Researcher: The target is an anti-anti-sigma factor from Amycolatopsis xylanica, possibly just one domain: MDFTMTKTEQAGIEVLTVIGDIDALSVTEFAEIVSAAVESTCDRPVKAFVLDMNSVSFCSVGGLDVLLTAQRKARSAGVHMAVTAGTPVMDRVLTLADPARTVAAYSDREHAVRQCALTTSMV

The starting nanobody, numbered sequentially like the target, is: EVQLVESGGGLVQAGDSLRLSCTASGRTSSIFLTAWFRQAPGKEREFVSVINSFTRRTDYADSVRGRFSISADSAKNTVYLQMNSLKPEDTAVYYCAVNVIYRYGGLSDEERYDHWGQGTQVTVSS

Predicted structure:
């Protein structure tokens, strides 16, 4: 049930699409990839990326901590990280774990990409 | 949509160095891992080295650790395998392989790689 990930580009915005489960066995690799995405985006002309999690079927507490940690890192680096969380799995876990809504979450990829484009053009 | 071109193989003497290149074209921004595998005559293909072009982490088979070095030049979409202190046992066809779908799991598993080059011959004479 391990996660897979692909990288694509939509409207100049890098999109990392995650499919499957983020659990205790896979969370370290997930953390490394998301951290690398923040660092890589720092070097890009557009300082935003989308983490598309609408195909995640399970996300452990450790996986949620990765998202919160990555958000803090992104903020410190001037990078906008947009997360899709339009599924019951992701919406519920982010609502409970991130009540302050520090992670910029959207229901679908198209909305997240559009907001990334708007956010970076204002900087 | 990714195509791979290997180069740099040849005949050398034991103790020599050789540098292999793997140049990718097409949707190269989708690549996570680039790996080298090798197959000696009469043997199964075996893992040699891998680089994650996204996290920049590297790994090596024990038989080459300390002698081989993998690196990437993202501007040229090229991954290099620097092979130092070559031994006759390093004689093999060397294959470059990449994935564009990252899967959790062992990096040495051939099934993780979606695209393969045609191979380049390395022969190390004693």
């Amino acid at each position: 049930m391990d996660f897979t990930m692909t990288k694509t580009e939509q409207a100049g915005i890098e999109v990392l699409t995650v499919i499957g489960d983020i659990d205790a066995l896979s969370v370290t690799e997930f953390a490394e990839i998301v951290s690398a995405a923040v660092e890589s985006t720092c070097d890009r002309p557009v300082k935003a990326f989308v983490l598309d999690m609408n195909s995640v079927s399970f996300c452990s507490v450790g996986g949620l901590d990765v998202l919160l940690t990555a958000q803090r890192k992104a903020r410190s680096a001037g990078v906008h990280m947009a997360v899709t969380a339009g599924t019951p799995v992701m919406d519920r876990v982010l609502t409970l774990a991130d009540p302050a809504r520090t992670v910029a979450a959207y229901s679908d990829r198209e909305h997240a990409v559009r907001q990334c484009a708007l956010t970076t053009s204002m900087v | 949509e990714v195509q791979l071109v290997e180069s740099g193989g040849g005949l050398v003497q034991a103790g020599d160095s050789l540098r292999l290149s793997c140049t990718a074209s097409g949707r190269t921004s989708s690549i996570f891992l680039t790996a080298w595998f090798r197959q000696a005559p009469g043997k199964e293909r075996e893992f040699v080295s891998v680089i994650n072009s996204f996290t920049r982490r590297t790994d090596y088979a024990d038989s080459v650790r300390g002698r081989f070095s993998i690196s990437a030049d993202s501007a040229k979409n090229t991954v290099y395998l620097q092979m130092n202190s070559l031994k006759p046992e390093d004689t093999a066809v060397y294959y470059c392989a990449v994935n564009v779908i990252y899967r959790y799991g062992g990096l040495s598993d051939e099934e993780r790689y979606d695209h393969w080059g045609q191979g380049t011959q390395v022969t190390v004479s004693s």

Where do they meet?

Modeller: The nanobody's CDR loops cover a target strand, Thr4 to Glu9, and the neighbouring helix, Ser26 to Ser40, with Phe3, Leu16 and Leu25 nearby. Every structure and binding effect here comes from computer prediction, not measurement. Each candidate is compared with the parent, the best design so far.

Researcher: What do I101L, Y102W and R103K do together in CDR3?

Modeller: This candidate is expected to be a much weaker binder, with no reliable placement. In the parent, Ile101 touches target Thr6 and Arg103 only grazes the strand. Binder Tyr102 pairs its backbone with target Met5, lies against Ile33 and hydrogen-bonds to Glu29. Tryptophan may fit poorly there, but three mutations share the result.

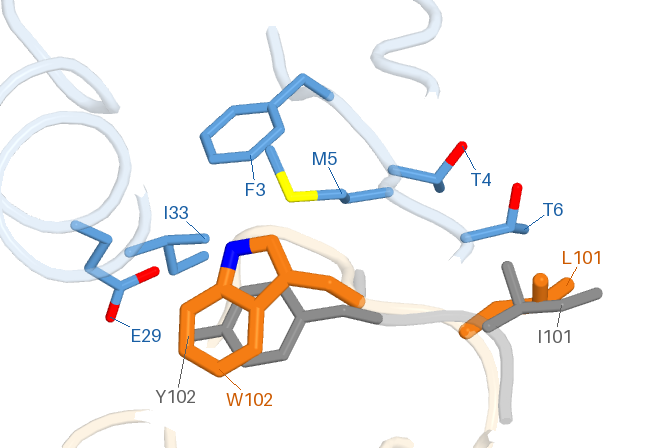
Y102W and I101L near target Met5, Thr6, Glu29 and Ile33, with old side chains gray, new ones orange and target residues blue. Here and below, any dashes link polar atoms that lie close in one sampled model; some don't hold up in repeat predictions, and the text doesn't count them.

Researcher: And F54I, in CDR2?

Modeller: A weaker binder is expected, and its position is uncertain. Binder Phe54 spans target Lys7, Leu16, Ile33, Ala36 and Ala37. Isoleucine is also hydrophobic, but branches next to the backbone and may have the wrong shape.

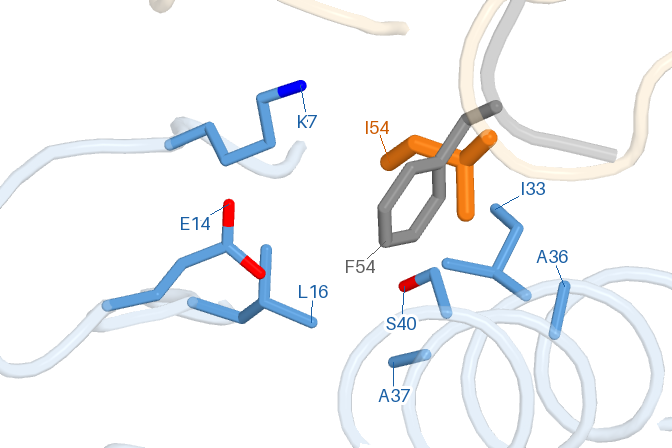
F54I with target Lys7, Leu16, Ile33, Ala36 and Ala37.

Researcher: What about Y104L in CDR3?

Modeller: It is expected to be a much stronger binder and becomes the parent. Tyrosine touches target Asp2, Leu25, Ser26 and Glu29 and hydrogen-bonds to the backbones of Phe3 and Leu25. Leucine gives up those bonds and Asp2, nestling against Phe3, Leu25, Ser26 and Glu29, while binder Phe32 gains target Ile33. A more compact hydrophobic group probably seats the nanobody better.

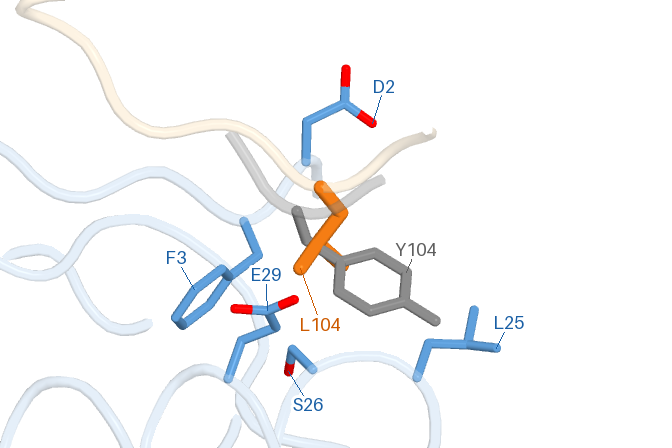
Y104L with target Asp2, Phe3, Leu25, Ser26 and Glu29.

Researcher: S29N, F54L and L107S, one in each CDR?

Modeller: Together they give what is expected to be a stronger binder, and all three carry forward. Binder Asn29 keeps serine's backbone bond to target Lys7. Leu54 holds target Lys7 and Ile33 but loses Ala36 and Ala37, and position 107 has no lasting contact either way. These contacts don't explain the gain.

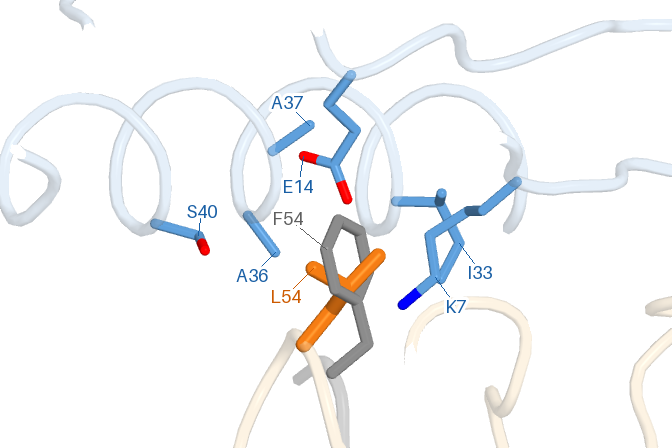
F54L with target Lys7, Ile33, Ala36 and Ala37.

Researcher: How about F32L in CDR1, with S53D and L54V in CDR2?

Modeller: The expectation is a far weaker binder, without a dependable pose. The parent's Phe32 covers target Met5, Thr6, Lys7, Leu16 and Ile33, with binder Leu54 alongside and Ser53 just brushing target Lys7. Shrinking both hydrophobic residues could leave this patch underfilled, though the new charge may contribute.

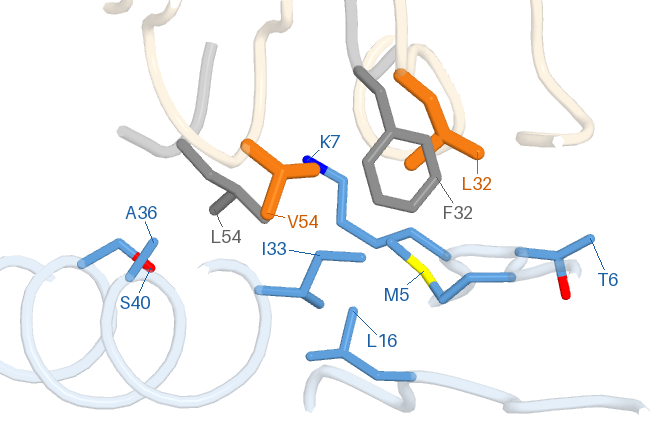
F32L and L54V with target Met5, Thr6, Lys7, Leu16 and Ile33.

Researcher: N29V and S30G in CDR1, plus Y102D?

Modeller: That is expected to be a much weaker binder, and no clear arrangement emerges. The parent's Asn29 and Ser30 both hydrogen-bond to target Lys7. Aspartate at binder 102 replaces a ring with a negative charge near target Glu29, so repulsion is one plausible cause.

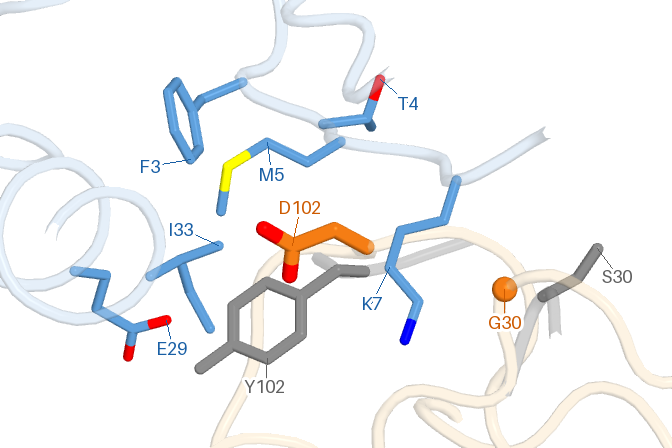
Y102D and S30G overlaid on the parent's pose, with target Met5, Lys7, Glu29 and Ile33.

Researcher: What happens with L33N, R56K and D109R, spread across the three CDRs?

Modeller: This candidate is expected to be a stronger binder and takes over as parent. None of these positions holds a steady contact before or after. Elsewhere, binder Gly105 gains a backbone bond to target Glu29, while binder Ser30, Ile101 and Arg112 lose their links to target Lys7, Thr6 and Glu29, respectively. The benefit may be indirect, through loop shape or charge.

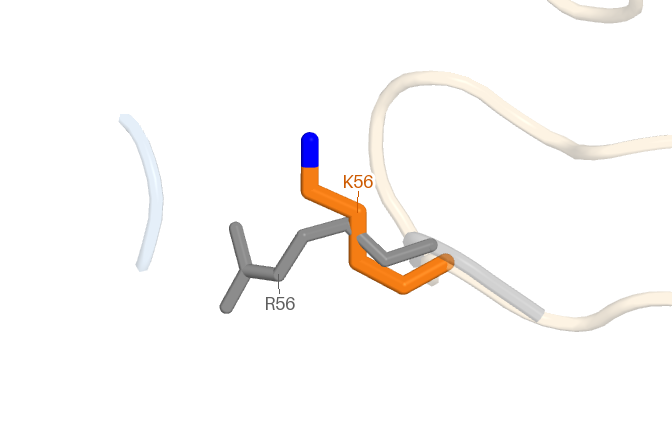
R56K, with no target residue near enough to draw.

Researcher: Suppose we combine F32H, L54K and Y102H?

Modeller: A much weaker binder is expected, with no trustworthy placement. The parent's Phe32 and Tyr102 both cover target Met5 and Ile33. Smaller, more polar histidines probably suit that surface poorly, and lysine at binder 54 brings positive charge toward target Lys7.

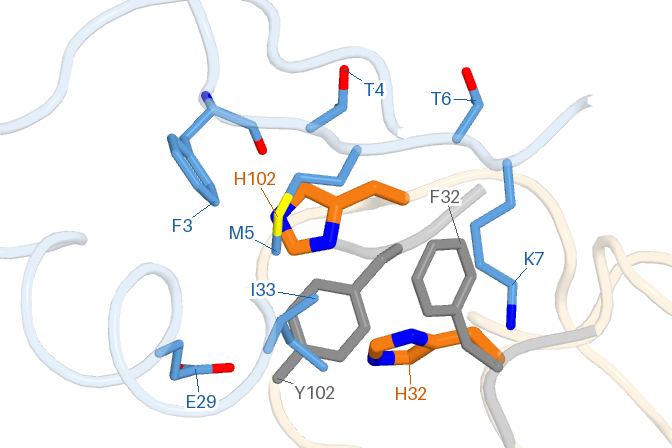
Y102H and F32H overlaid on the parent's pose, with target Met5, Lys7, Glu29 and Ile33.

Researcher: And I31F in CDR1 with L54P and L104I?

Modeller: The result is expected to be a far weaker binder. Binder 31 keeps its backbone bond to target Lys7, but Pro54 shifts from Lys7 to target Ile33, and Ile104 misses target Leu25. Despite some peripheral gains, binder Phe32 loses target Leu16, Tyr102 loses target Ile33 and Gly105 loses its bond, suggesting a looser centre.

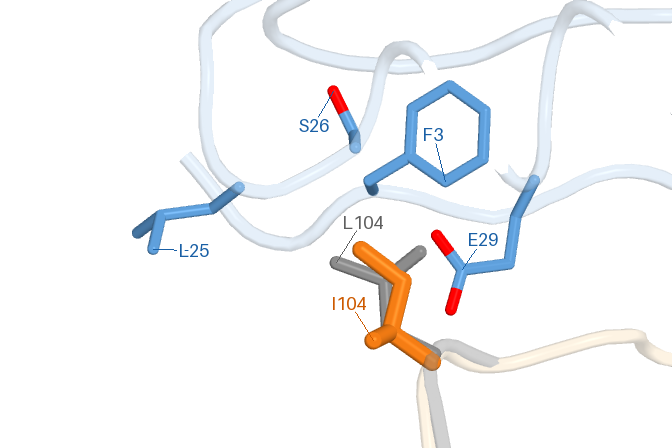
L104I with target Phe3, Leu25, Ser26 and Glu29.

Researcher: Y102G, L104V and G105R, all in CDR3?

Modeller: They are expected to make a much weaker binder. Gly102 retains only the backbone pairing with target Met5, and Val104 leaves target Phe3, Leu25 and Ser26 for Glu29 and Ile33. Arg105 forms a salt bridge with target Glu32, but binder Ile31 and Phe32 lose target Lys7. New helix contacts apparently cannot replace the lost ring and strand contacts.

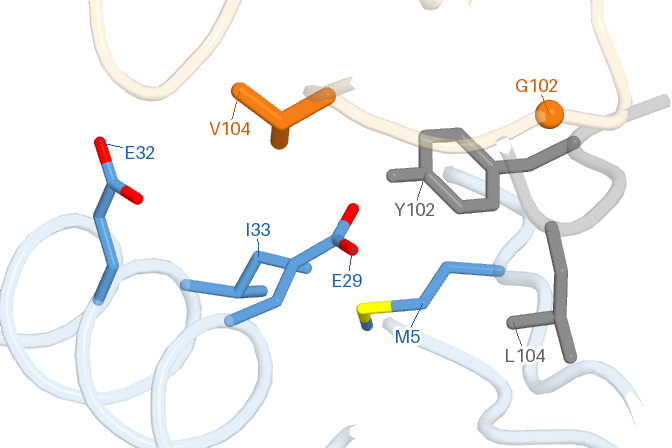
L104V and Y102G, with the parent overlaid on the new pose, beside target Met5, Glu29, Glu32 and Ile33.

Researcher: What of F32S, Y102R and G105Y?

Modeller: Expect a much weaker binder, whose position is unresolved. Both binder rings over target Met5 and Ile33 give way to polar groups, likely leaving those residues poorly covered. Tyrosine may also crowd the spot where binder Gly105 bonds to target Glu29.

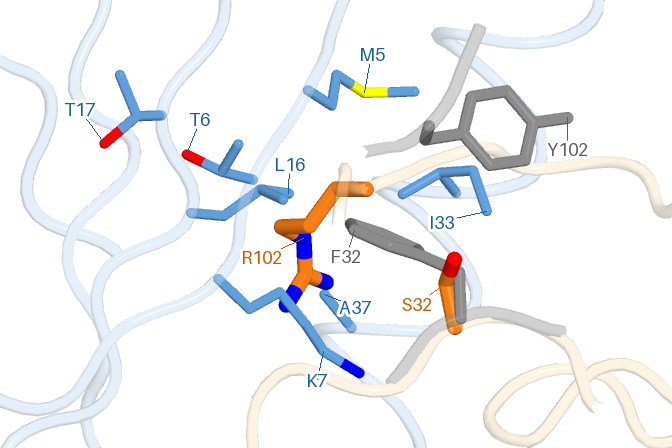
Y102R and F32S overlaid on the parent's pose, with target Met5, Lys7, Leu16 and Ile33.

Researcher: N29Q, Y102K and R103L?

Modeller: This is expected to be a far weaker binder, lacking a credible pose. In the current parent, Asn29 bonds to target Glu14 as well as Lys7, and Arg103 rests on target Thr4. Lysine at binder 102 could complement target Glu29 but lacks tyrosine's flat surface. Any of the three could matter.

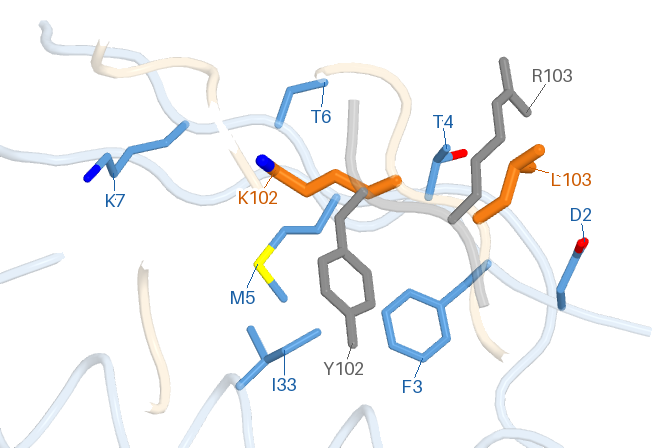
Y102K and R103L with target Phe3, Thr4, Met5 and Ile33.

Researcher: What if L104Y alone restores the original tyrosine?

Modeller: It is expected to be a much weaker binder. Tyrosine keeps leucine's partners and regains target Asp2 and both hydrogen bonds, yet binder Phe32 loses target Ile33 and Ile101 loses target Thr4. The Phe32 change mirrors Y104L, suggesting that the bulkier residue gains locally at the expense of the overall fit.

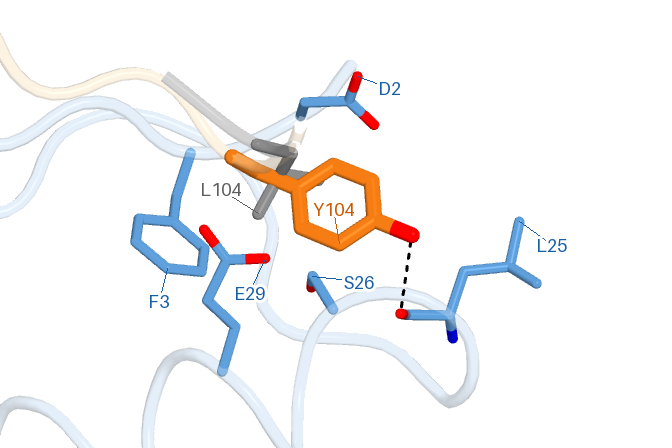
L104Y with target Asp2, Phe3, Leu25, Ser26 and Glu29.

Researcher: And L104Y alongside S53W and K56R in CDR2?

Modeller: Again, the expectation is a much weaker binder. Neither Trp53 nor Arg56 settles against the target. Tyr104 remakes its hydrogen bonds, and binder Phe32 again loses target Ile33, so the tyrosine may be enough to explain it.

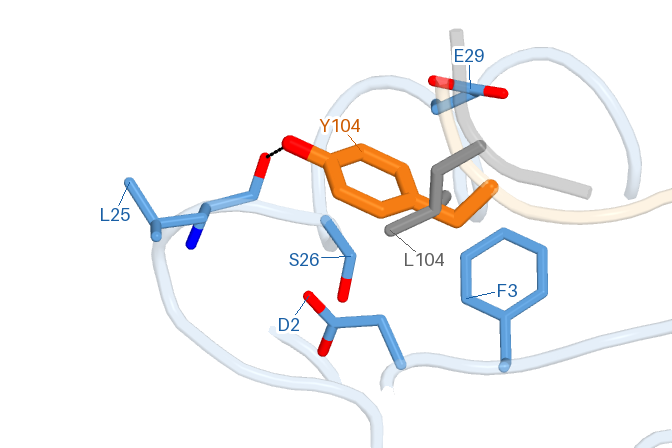
L104Y in this candidate, beside target Asp2, Phe3, Leu25, Ser26 and Glu29.

Researcher: R112H, late in CDR3?

Modeller: It is expected to bind about as well as the parent, which stays. Neither residue has a persistent target contact, consistent with a tolerant position, although binder Leu104 slips off target Leu25.

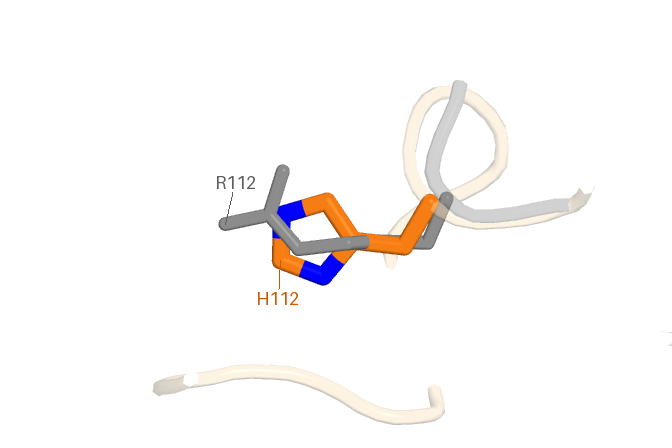
R112H, with no target residue within drawing range.

Researcher: How do L54G and T55I in CDR2 fare with G105D?

Modeller: A far weaker binder is expected. Gly54 loses target Lys7, and Asp105 loses the bond to target Glu29 while adding negative charge near an acidic helix. Binder Phe32 also leaves target Leu16. Ile55 now leans on target Glu32 and binder Arg57 pairs with target Glu29, apparently without compensating.

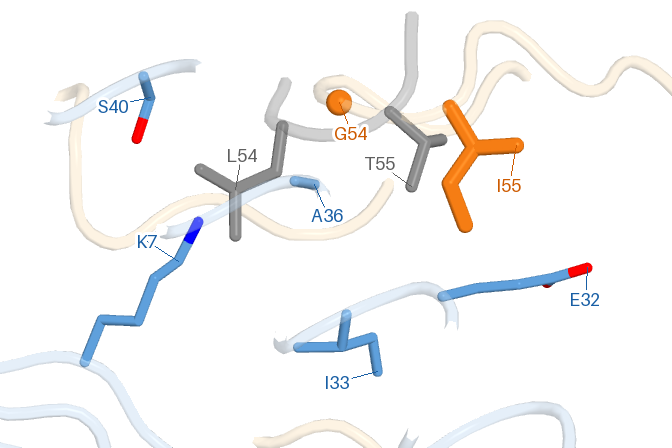
L54G and T55I with target Lys7, Glu32, Ile33 and Ala36.

Researcher: I31S, in CDR1?

Modeller: This candidate is expected to be a weaker binder. Serine keeps the backbone bond to target Lys7, but binder Gly105 loses its bond to target Glu29. Isoleucine may support the loops, though its direct contact doesn't explain the difference.

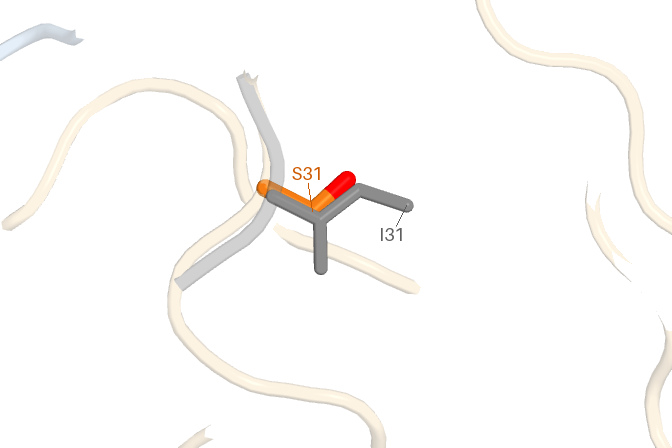
I31S, with no target residue close enough to show.

Researcher: And N29S, Y102L and L104G?

Modeller: They are expected to yield a much weaker binder. Ser29 keeps target Lys7 but loses Glu14. Leu102 holds target Met5 and Ile33 without tyrosine's bond to Glu29, and Gly104 scarcely reaches the target. Binder Phe32 also loses target Leu16 and Ile33, so the hydrophobic centre appears to open.

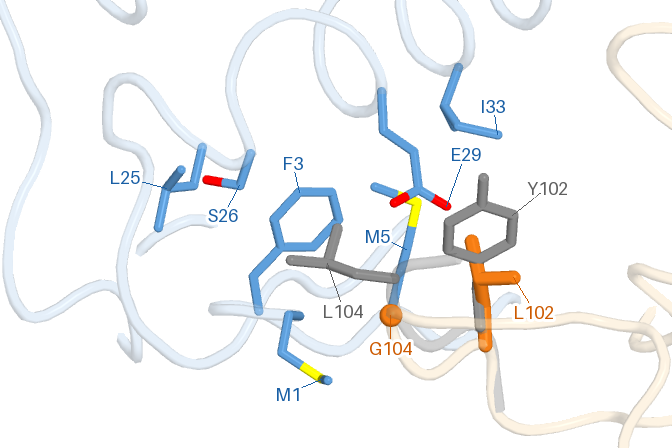
Y102L and L104G with target Phe3, Met5, Leu25, Glu29 and Ile33.

Researcher: Which design comes out best overall?

Modeller: The one carrying S29N, L33N, F54L, R56K, Y104L, L107S and D109R. It has a confidently predicted interface and is expected to be a much stronger binder than the start. Its sequence is: EVQLVESGGGLVQAGDSLRLSCTASGRTNSIFNTAWFRQAPGKEREFVSVINSLTKRTDYADSVRGRFSISADSAKNTVYLQMNSLKPEDTAVYYCAVNVIYRLGGSSREERYDHWGQGTQVTVSS

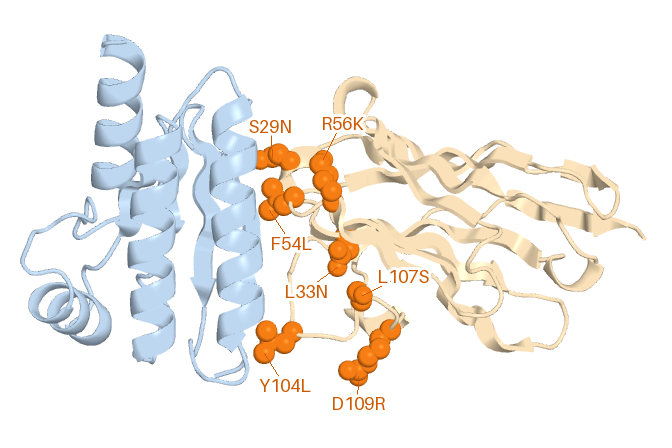
The final complex, with the target pale blue, the binder pale orange and mutated side chains as orange spheres.

Researcher: So what does this target want from a binder?

Modeller: The predictions favor backbone bonds along the target strand, from binder Asn29 and Ile31 to Lys7 and from Tyr102 to Met5. They favor aromatic cover of target Met5 and Ile33 by binder Phe32 and Tyr102, although those two were only replaced in combination with other mutations. The clearest preference is leucine over tyrosine at binder 104, against target Phe3 and Leu25. Leucine also serves at binder 54, and isoleucine beats serine at 31. Around the edge, target Glu14, Glu29 and Glu32 take polar contacts from binder Asn29, Tyr102, Gly105 and Arg57.

The predictions argue against branching next to the backbone at 54 and, less certainly, against shrinking or charging the central hydrophobic residues or replacing Gly105. Extra hydrogen bonds seem not to help when the central packing suffers.